Fitting an antibody to a bacterial tRNA ribosyltransferase

Charged side chains are comfortable in water, and a binder that covers them has to replace the water it pushes away. That is the problem at this site on a bacterial S-adenosylmethionine tRNA ribosyltransferase, where acids and arginines mingle with nonpolar residues across helix, strand and loop.

The target sequence, possibly a single domain of the protein: MDGGARLEQAIGELLDLRRPGTTICPSEAARRVDPAEWRELMPAARAAAGRLAAAGQVEVTQGGVVVDVATARGPVRIRRPEG

The starting antibody Fv: VH: EVQLVESGGGLVQPGGSLRLSCAASGFTFSRFAMNWVRQAPGKGLEWVGEIKNKANGYTTHYAESVKGRFTISRDDSKNSLYLQMNSLKTEDTAVYYCARLTIWRKYRGGEIRWFDPWGQGTTVTVSS VL: DIVMTQTPLSLSVTPGQPASISCKSSQSLVDSGGGTDLNWVLQKPGQSPQRLIYEVSIRASGVPDRFSGSGSGTDFTLKISRVEAEDVGVYYCMQLLSPPTFGQGTKLEIK

A model of the two together, with the target as the first chain:
């Protein structure tokens, strides 16, 4: 499984474990995939969140507002879309 | 805050009509299916009907007890849900709640569905 | 329609004692993805309904851990380990598979 697909899986799995309405950060997915070298995975984890968002499977937010992870500056949160 | 507020209840004679409204705030109304639930005095909860969200074509479904007499509609530009009640019967006497259907789709299949929030309710009395 | 049957319909409980409410559905509440669509709702006196537990056992935000849900398939239970005065009200089980249906309600009172 390539690293991007593994990070997407980690995001999905982490959100499934959380109560509805909660968020995770990309570092949680990175740590799930590689606890020792997770910082090296951060750009890939943000990209994985972006691919899931483009597929409609998550939303990426800052301060509760949906953002595009490709252009957002600073920390982001990841949540399931409601509807 | 996420909020639903019903209005339009009142006293009406059998055979009459009444229109209820539900004003939504604090969330993107067009993304959610909406429901009406009623509660007759001293009785339990009874589902009245639903209207699907924009993505699902605004289709409607009704409990058999109200089918043909009640019509659910919505206006996403006004964040509002409506219940048109015609040919009212004394059995329609109840507190009417609007409720938002929230669906959380898991990555590994399956859905979690619940009603949240509920409005505070509006009272309809059908009496001679 | 899926019929939801609650027992008992009324409970009178001494504060600090446990309470248990049963809910049985006329057919399985397991959806195509393997989740189980069983919710518990509480209606306190003079208030609108509020969510309590969803997906059989997940407590809604703000619900004390003395509330627990369990069960599978068609048989479900809500337990309160130590009833408090604020727990009075009517408890409903419900399902949202299609069309939505509710149990008859269980009225919990303090004696």
């Amino acid at each position: 499984m390539d690293g991007g697909a593994r990070l997407e899986q980690a995001i999905g799995e982490l959100l499934d474990l959380r109560r509805p309405g909660t968020t995770i950060c990309p570092s949680e997915a990175a740590r799930r995939v590689d606890p020792a070298e997770w910082r090296e995975l951060m750009p890939a984890a943000r990209a994985a969140a972006g691919r899931l968002a483009a597929a409609g499977q998550v939303e990426v937010t800052q301060g509760g507002v949906v953002v595009d992870v490709a252009t957002a500056r600073g920390p982001v949160r990841i949540r399931r879309p409601e509807g | 805050e996420v909020q639903l507020v019903e209005s339009g209840g009142g006293l009406v004679q059998p055979g009459g009509s009444l229109r209820l409204s539900c004003a939504a705030s604090g969330f993107t109304f067009s993304r959610f299916a909406m429901n009406w639930v009623r509660q007759a005095p001293g009785k339990g909860l009874e589902w009245v009907g639903e209207i699907k969200n924009k993505a699902n074509g605004y289709t409607t479904h009704y409990a058999e007890s109200v089918k043909g007499r009640f019509t659910i509609s919505r206006d996403d530009s006004k964040n509002s849900l409506y219940l048109q009640m015609n040919s009212l019967k004394t059995e329609d006497t109840a507190v009417y709640y609007c409720a938002r259907l929230t669906i959380w789709r898991k990555y590994r299949g399956g859905e979690i569905r619940w009603f949240d929030p509920w409005g505070q309710g509006t009272t309809v009395t059908v009496s001679s | 329609d899926i019929v939801m049957t609650q027992t008992p319909l009324s409970l009178s409980v001494t504060p600090g004692q446990p309470a248990s409410i049963s809910c049985k559905s006329s057919q399985s509440l397991v959806d195509s993805g393997g989740g189980t669509d069983l919710n518990w709702v509480l209606q306190k006196p003079g208030q609108s309904p509020q969510r309590l537990i969803y997906e059989v056992s997940i407590r809604a935000s703000g619900v004390p851990d003395r509330f627990s849900g369990s069960g599978s398939g068609t048989d479900f239970t809500l337990k309160i380990s130590r009833v408090e005065a604020e727990d009075v009200g009517v408890y409903y089980c419900m399902q949202l598979l299609s069309p939505p249906t509710f149990g008859q309600g269980t009225k919990l009172e303090i004696k």

All structures and binding changes here come from computation, with nothing measured at the bench. Antibody residues are marked heavy or light, and numbering runs sequentially along each chain. Each mutant is built on and compared with the working design, the best one so far.

1. Consider heavy I103T, at a CDR-H3 isoleucine that grazes target Pro81, Glu82 and Gly83. Does it raise, lower or preserve binding? It is predicted to preserve it, so the working design stands. Threonine grazes only Gly83, and the lost contacts were probably too faint to matter.

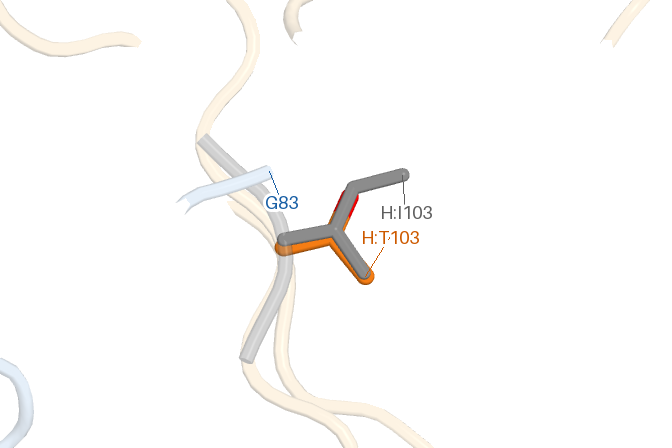
Heavy I103T beside target Gly83, with the old side chain gray, the new one orange and the target blue. Here and below, any dashes link polar atoms that lie close in one sampled model; some don't hold up in repeat predictions, and the text doesn't count them.

2. Heavy Arg31 forms a salt bridge with target Glu59, heavy Tyr107 meets target Gln9, Gly12 and Asp16, and light Tyr54 rests on target Pro20. Would heavy R31P/Y107I with light Y54L improve the design? No, a large setback is predicted. The antibody can no longer be placed reliably. Losing the salt bridge could contribute, but no substitution can be blamed individually.

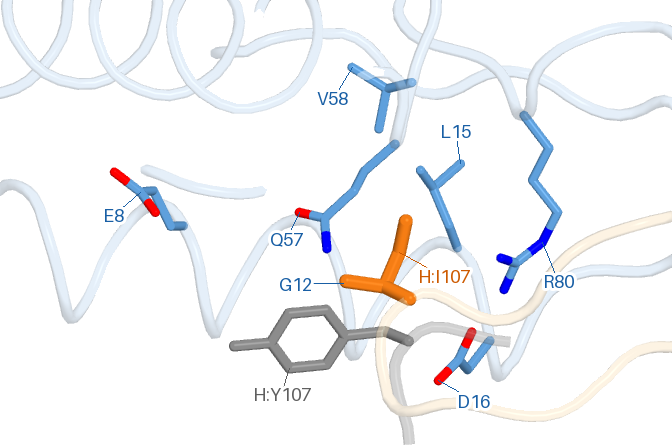
Heavy Y107I near target Gly12, Leu15 and Asp16.

3. Heavy Phe32, in CDR-H1, lies against target Glu82 and Gly83. Is heavy F32Y likely to make the antibody stickier? Yes, it is predicted to be stickier, and this becomes the working design. Tyrosine keeps the packing and hydrogen-bonds to Glu82, while heavy Ile103 gains a backbone hydrogen bond with Gly83. The likely advantage is a hydroxyl added without sacrificing the ring's fit.

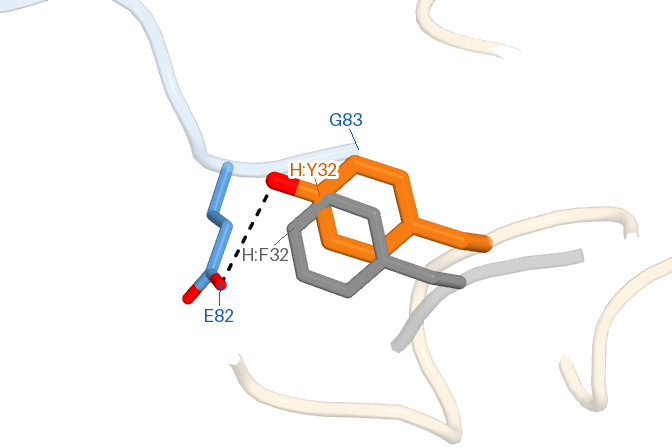
Heavy F32Y with target Glu82 and Gly83.

4. Does heavy Y32T, replacing that ring against target Glu82 and Gly83, weaken or strengthen the grip? It greatly weakens the modelled grip, and tyrosine stays. No dependable binding arrangement emerges. Threonine also has a hydroxyl, but is probably too short to reach the same spot.

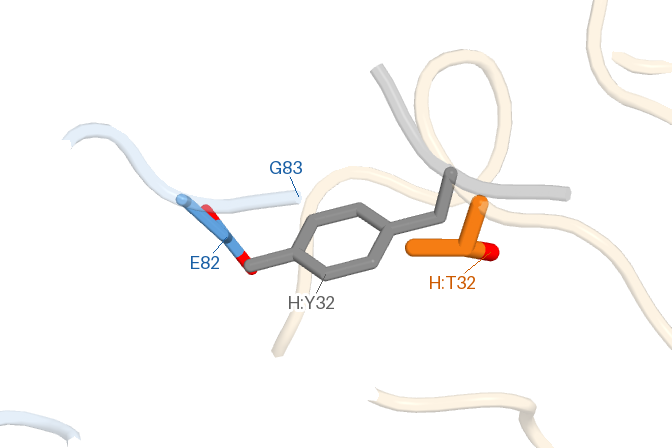
Heavy Y32T with target Glu82 and Gly83.

5. Heavy Tyr107, in CDR-H3, touches target Gln9 and Gly12 and bonds through its backbone to Asp16. Light Ser32 and Gly33, in CDR-L1, make no lasting contact. Is heavy Y107F with light S32K/G33N worth it? Probably, yes: a gain is predicted, and all three carry forward. Phenylalanine keeps the backbone bond and nestles against target Gly12, Leu15, Asp16, Gln57 and Val58. Meanwhile, heavy Arg108 loses its salt bridge to target Glu13, and light Tyr54 leaves target Pro20. Shedding the hydroxyl plausibly suits this partly greasy patch, though the light substitutions, still without steady contacts, may contribute.

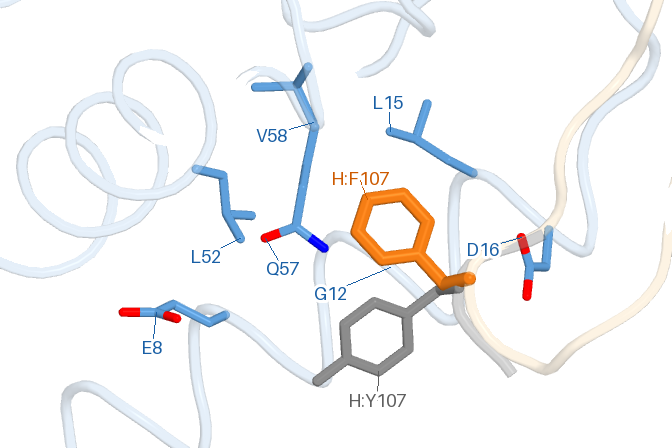
Heavy Y107F among target Gly12, Leu15, Asp16, Gln57 and Val58.

6. Heavy Tyr32 hydrogen-bonds to an acid, target Glu82. Does the antibody attach better after heavy Y32R? No, it is predicted to attach far less well, and the mutant is dropped. Its position on the target becomes uncertain, suggesting that an opposite charge cannot replace the ring's fit.

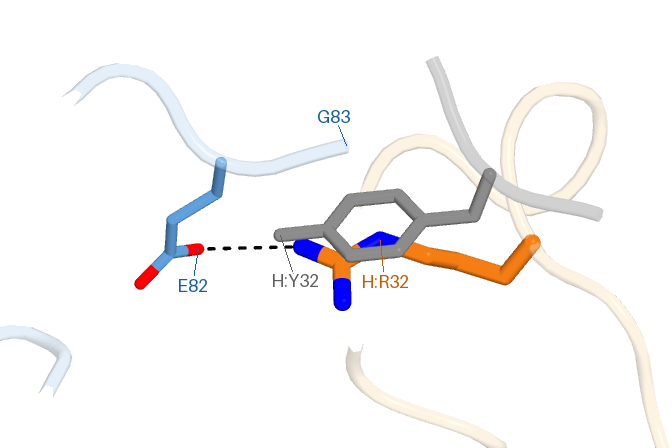
Heavy Y32R with target Glu82 and Gly83.

7. Consider heavy E111K, which reverses a CDR-H3 charge with no regular target partner. Does binding rise, fall or hold? It is predicted to hold, and glutamate stays. Light Tyr54 returns to target Pro20, but the lysine finds no partner either, which may be why its charge matters little.

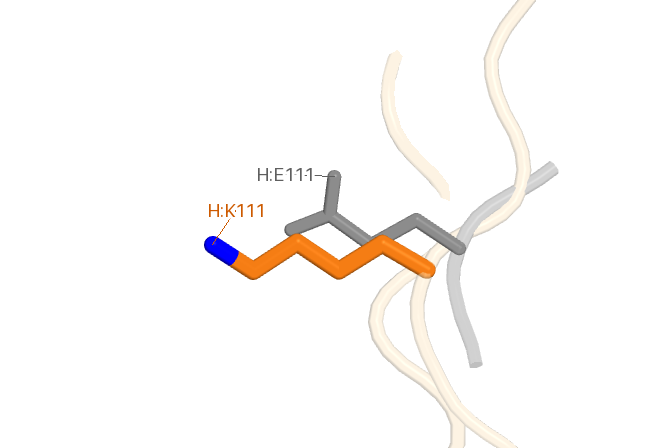
Heavy E111K, with no target residue close enough to draw.

8. In the current working design, heavy Ile103 only brushes target Gly83. Would heavy I103T be an improvement here? No, the prediction is a lateral move, and it is not kept. Threonine makes a backbone hydrogen bond with Gly83, but isoleucine can do that too, so it probably offers nothing new.

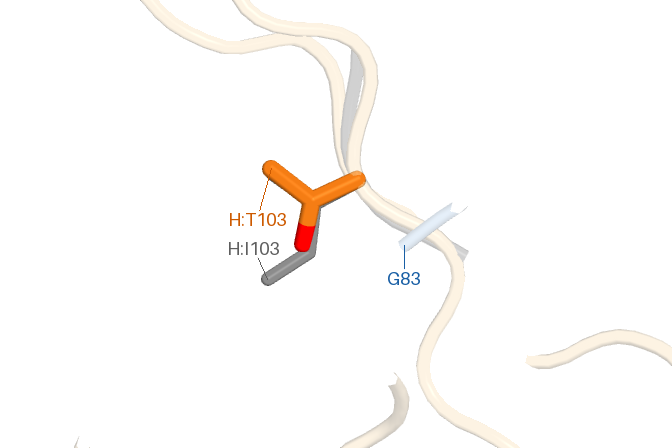
Heavy I103T beside target Gly83.

9. Next door, heavy Thr102 also skims target Gly83. Is heavy T102D likely to make the antibody stickier? No, it is expected to be much less sticky and is discarded. There is no trustworthy complex to inspect, but the new acid may repel nearby target Glu82.

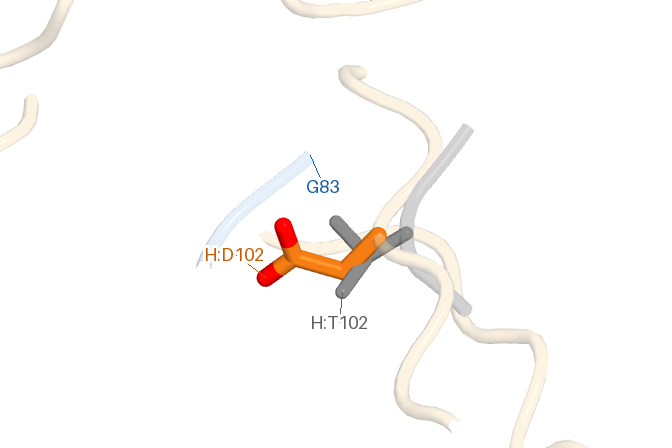
Heavy T102D beside target Gly83.

10. Heavy Y32H swaps the ring that meets target Glu82 and Gly83 for a smaller one. Does that weaken or strengthen the grip? It weakens the computed grip, so tyrosine remains. Histidine retains both the hydrogen bond and the packing, so the contacts alone do not explain the loss.

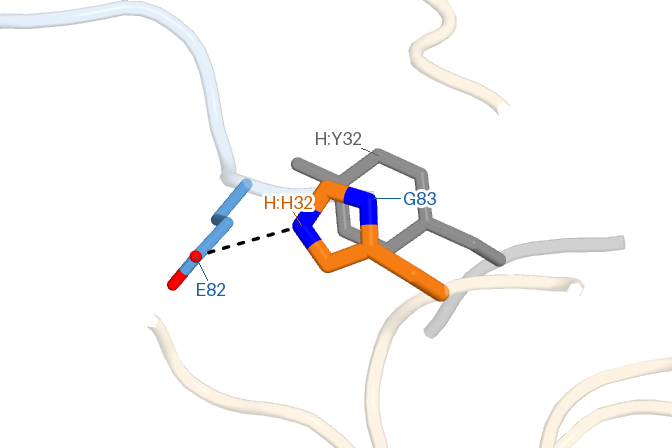
Heavy Y32H with target Glu82 and Gly83.

11. In CDR-H1, heavy Thr28 hydrogen-bonds to target Glu82, while heavy Arg31 pairs with Glu59 and leans on Glu82. Heavy Leu101 just reaches target Gly83. Is heavy T28Q/R31Y/L101Q worth making? Probably not, since predicted binding falls steeply, and it is set aside. The antibody finds no convincing placement. Disrupted bonds to the glutamates are a plausible cause, though the substitutions cannot be separated.

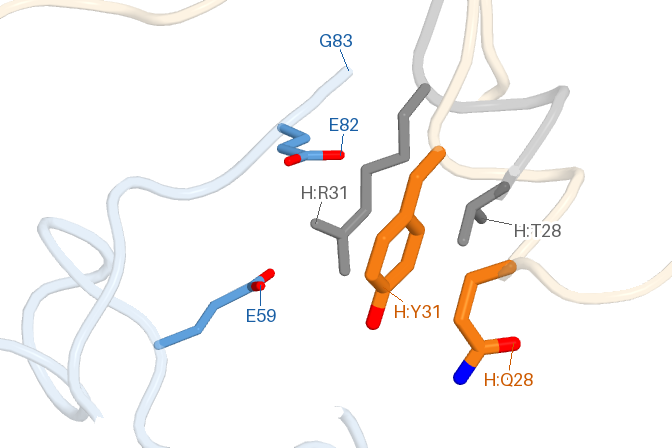
Heavy T28Q/R31Y with target Glu59, Glu82 and Gly83.

12. Heavy Arg108, in CDR-H3, now holds the target only through a backbone hydrogen bond to Asp16. Does the antibody attach better after heavy R108S? Yes, it is predicted to attach better, making this the working design. Serine keeps the backbone bond and adds its own side-chain bond to Asp16. Its short reach probably puts the hydroxyl beside an acid that the backbone already holds close.

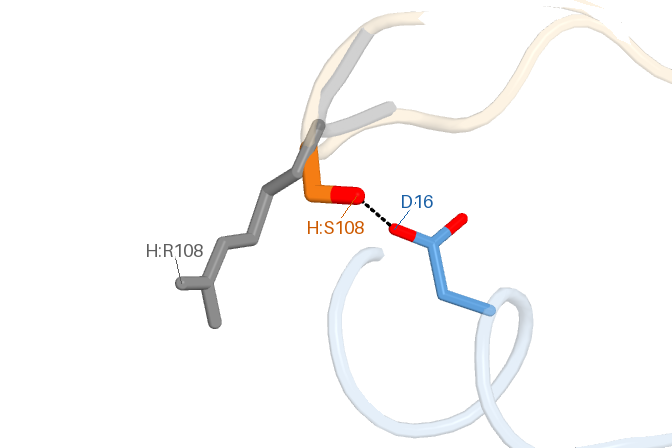
Heavy R108S beside target Asp16.

13. Consider heavy I103T now that the isoleucine again shares a backbone hydrogen bond with target Gly83. Does it raise, lower or preserve binding? Predicted binding is preserved, and isoleucine stays. The bond survives, presumably because either branched side chain supports the same backbone shape.

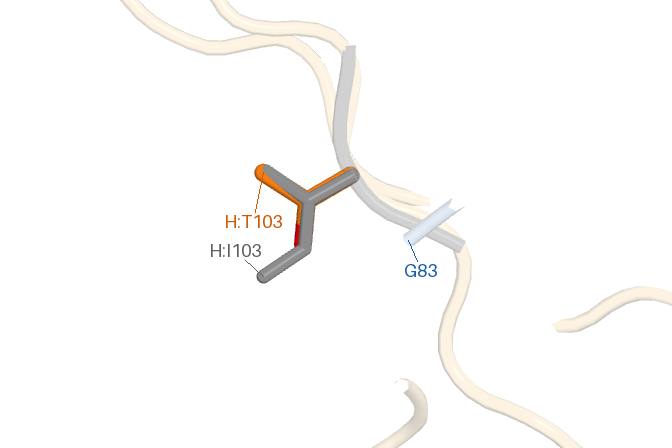
Heavy I103T beside target Gly83.

14. Would heavy I103G, removing the side chain behind that backbone bond to target Gly83, improve the design? No, it is a large predicted setback and is rejected. The bond gives way to a glancing contact, and heavy Phe107 loses touch with target Leu15. Glycine probably loosens CDR-H3, with effects further along the loop.

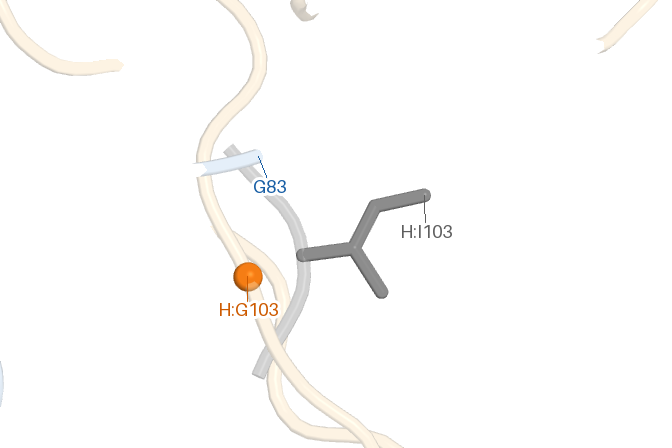
Heavy I103G beside target Gly83.

15. Heavy Ser108 holds target Asp16 by both backbone and hydroxyl. Is heavy S108D likely to make the antibody stickier? No, it is predicted to be far less sticky, so serine stays. The backbone bond persists, but the side-chain bond is replaced by one acid facing another, and repulsion likely adds to the loss.

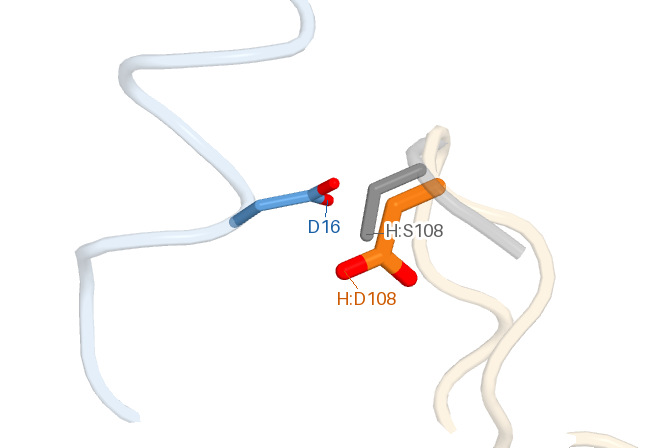
Heavy S108D beside target Asp16.

16. Heavy Arg31 and Tyr32 together engage target Glu59, Glu82 and Gly83, while light Arg59, in CDR-L2, brushes target Arg19. Does heavy R31K/Y32K with light R59I weaken or strengthen the grip? It sharply weakens the predicted grip and is dropped. The complex is too uncertain to assign contacts. Losing the ring at heavy position 32 fits earlier setbacks, though the other substitutions may share the blame.

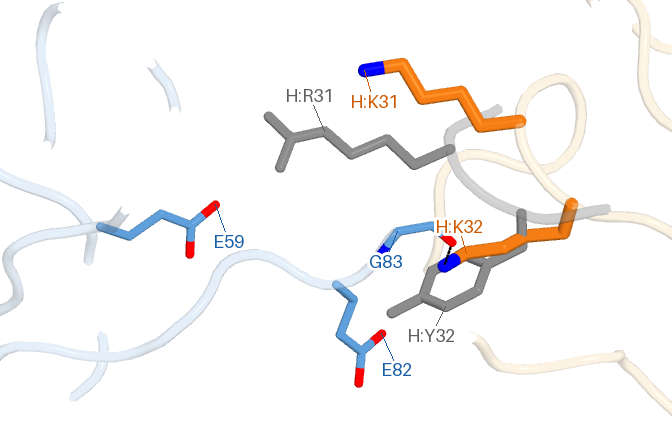
Heavy R31K/Y32K with target Glu59, Glu82 and Gly83.

17. Heavy Thr28 bonds to target Glu82, heavy Arg31 pairs with target Glu59, and heavy Trp114, in CDR-H3, covers target Pro20. Is heavy T28R/R31N/W114F worth it? Probably not: binding is predicted to fall, and the working design stands. Heavy Arg28 forms salt bridges with both glutamates but approaches target Arg79. Heavy Asn31 bonds to the Glu82 backbone, and heavy Phe114 still covers Pro20. Elsewhere, heavy Trp104 gains contact with target Arg18, while heavy Lys106 leaves target Asp16. Repulsion between the arginines may offset the new bridges, but no single cause is isolated.

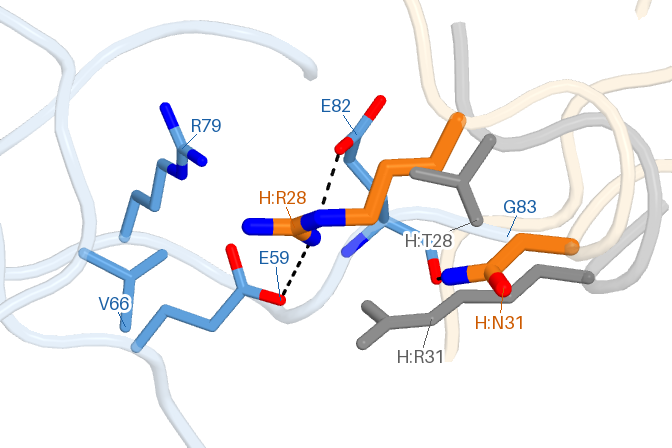
Heavy T28R/R31N with target Glu59, Arg79 and Glu82.

The best design overall is mutant 12, carrying heavy F32Y/Y107F/R108S and light S32K/G33N. It is predicted to bind far better than the start, with moderate confidence in the modelled interface.

Its sequence: VH: EVQLVESGGGLVQPGGSLRLSCAASGFTFSRYAMNWVRQAPGKGLEWVGEIKNKANGYTTHYAESVKGRFTISRDDSKNSLYLQMNSLKTEDTAVYYCARLTIWRKFSGGEIRWFDPWGQGTTVTVSS VL: DIVMTQTPLSLSVTPGQPASISCKSSQSLVDKNGGTDLNWVLQKPGQSPQRLIYEVSIRASGVPDRFSGSGSGTDFTLKISRVEAEDVGVYYCMQLLSPPTFGQGTKLEIK

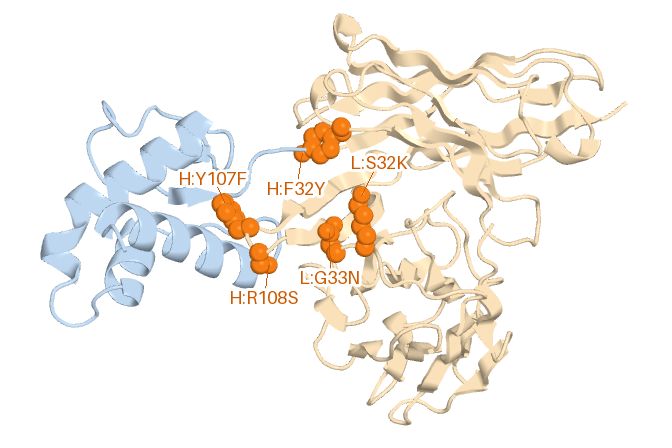
The final complex, with the target pale blue, the antibody pale orange and side chains that differ from the start as orange spheres.

What does this target want? The predictions favor a heavy-chain interface that pairs fitted rings with well-placed hydrogen bond donors. Target Glu82 and Gly83 are best served by tyrosine at heavy 32, and target Asp16 by a small donor, serine, at heavy 108. At both positions, a neutral hydroxyl fares better than arginine. Phenylalanine at heavy 107 appears to suit the patch around target Leu15 and Val58, although it was never tested alone. Heavy 103 meets target Gly83 through its backbone and accepts either isoleucine or threonine.

Around these, the favored design keeps heavy Thr28 and Arg31 on the target's glutamates, and the aromatic heavy Trp104, heavy Trp114 and light Tyr54 against target Pro20, though their individual worth is untested. The predictions argue against acids at heavy 102 or 108, glycine at heavy 103, and giving up the tyrosine ring at heavy 32.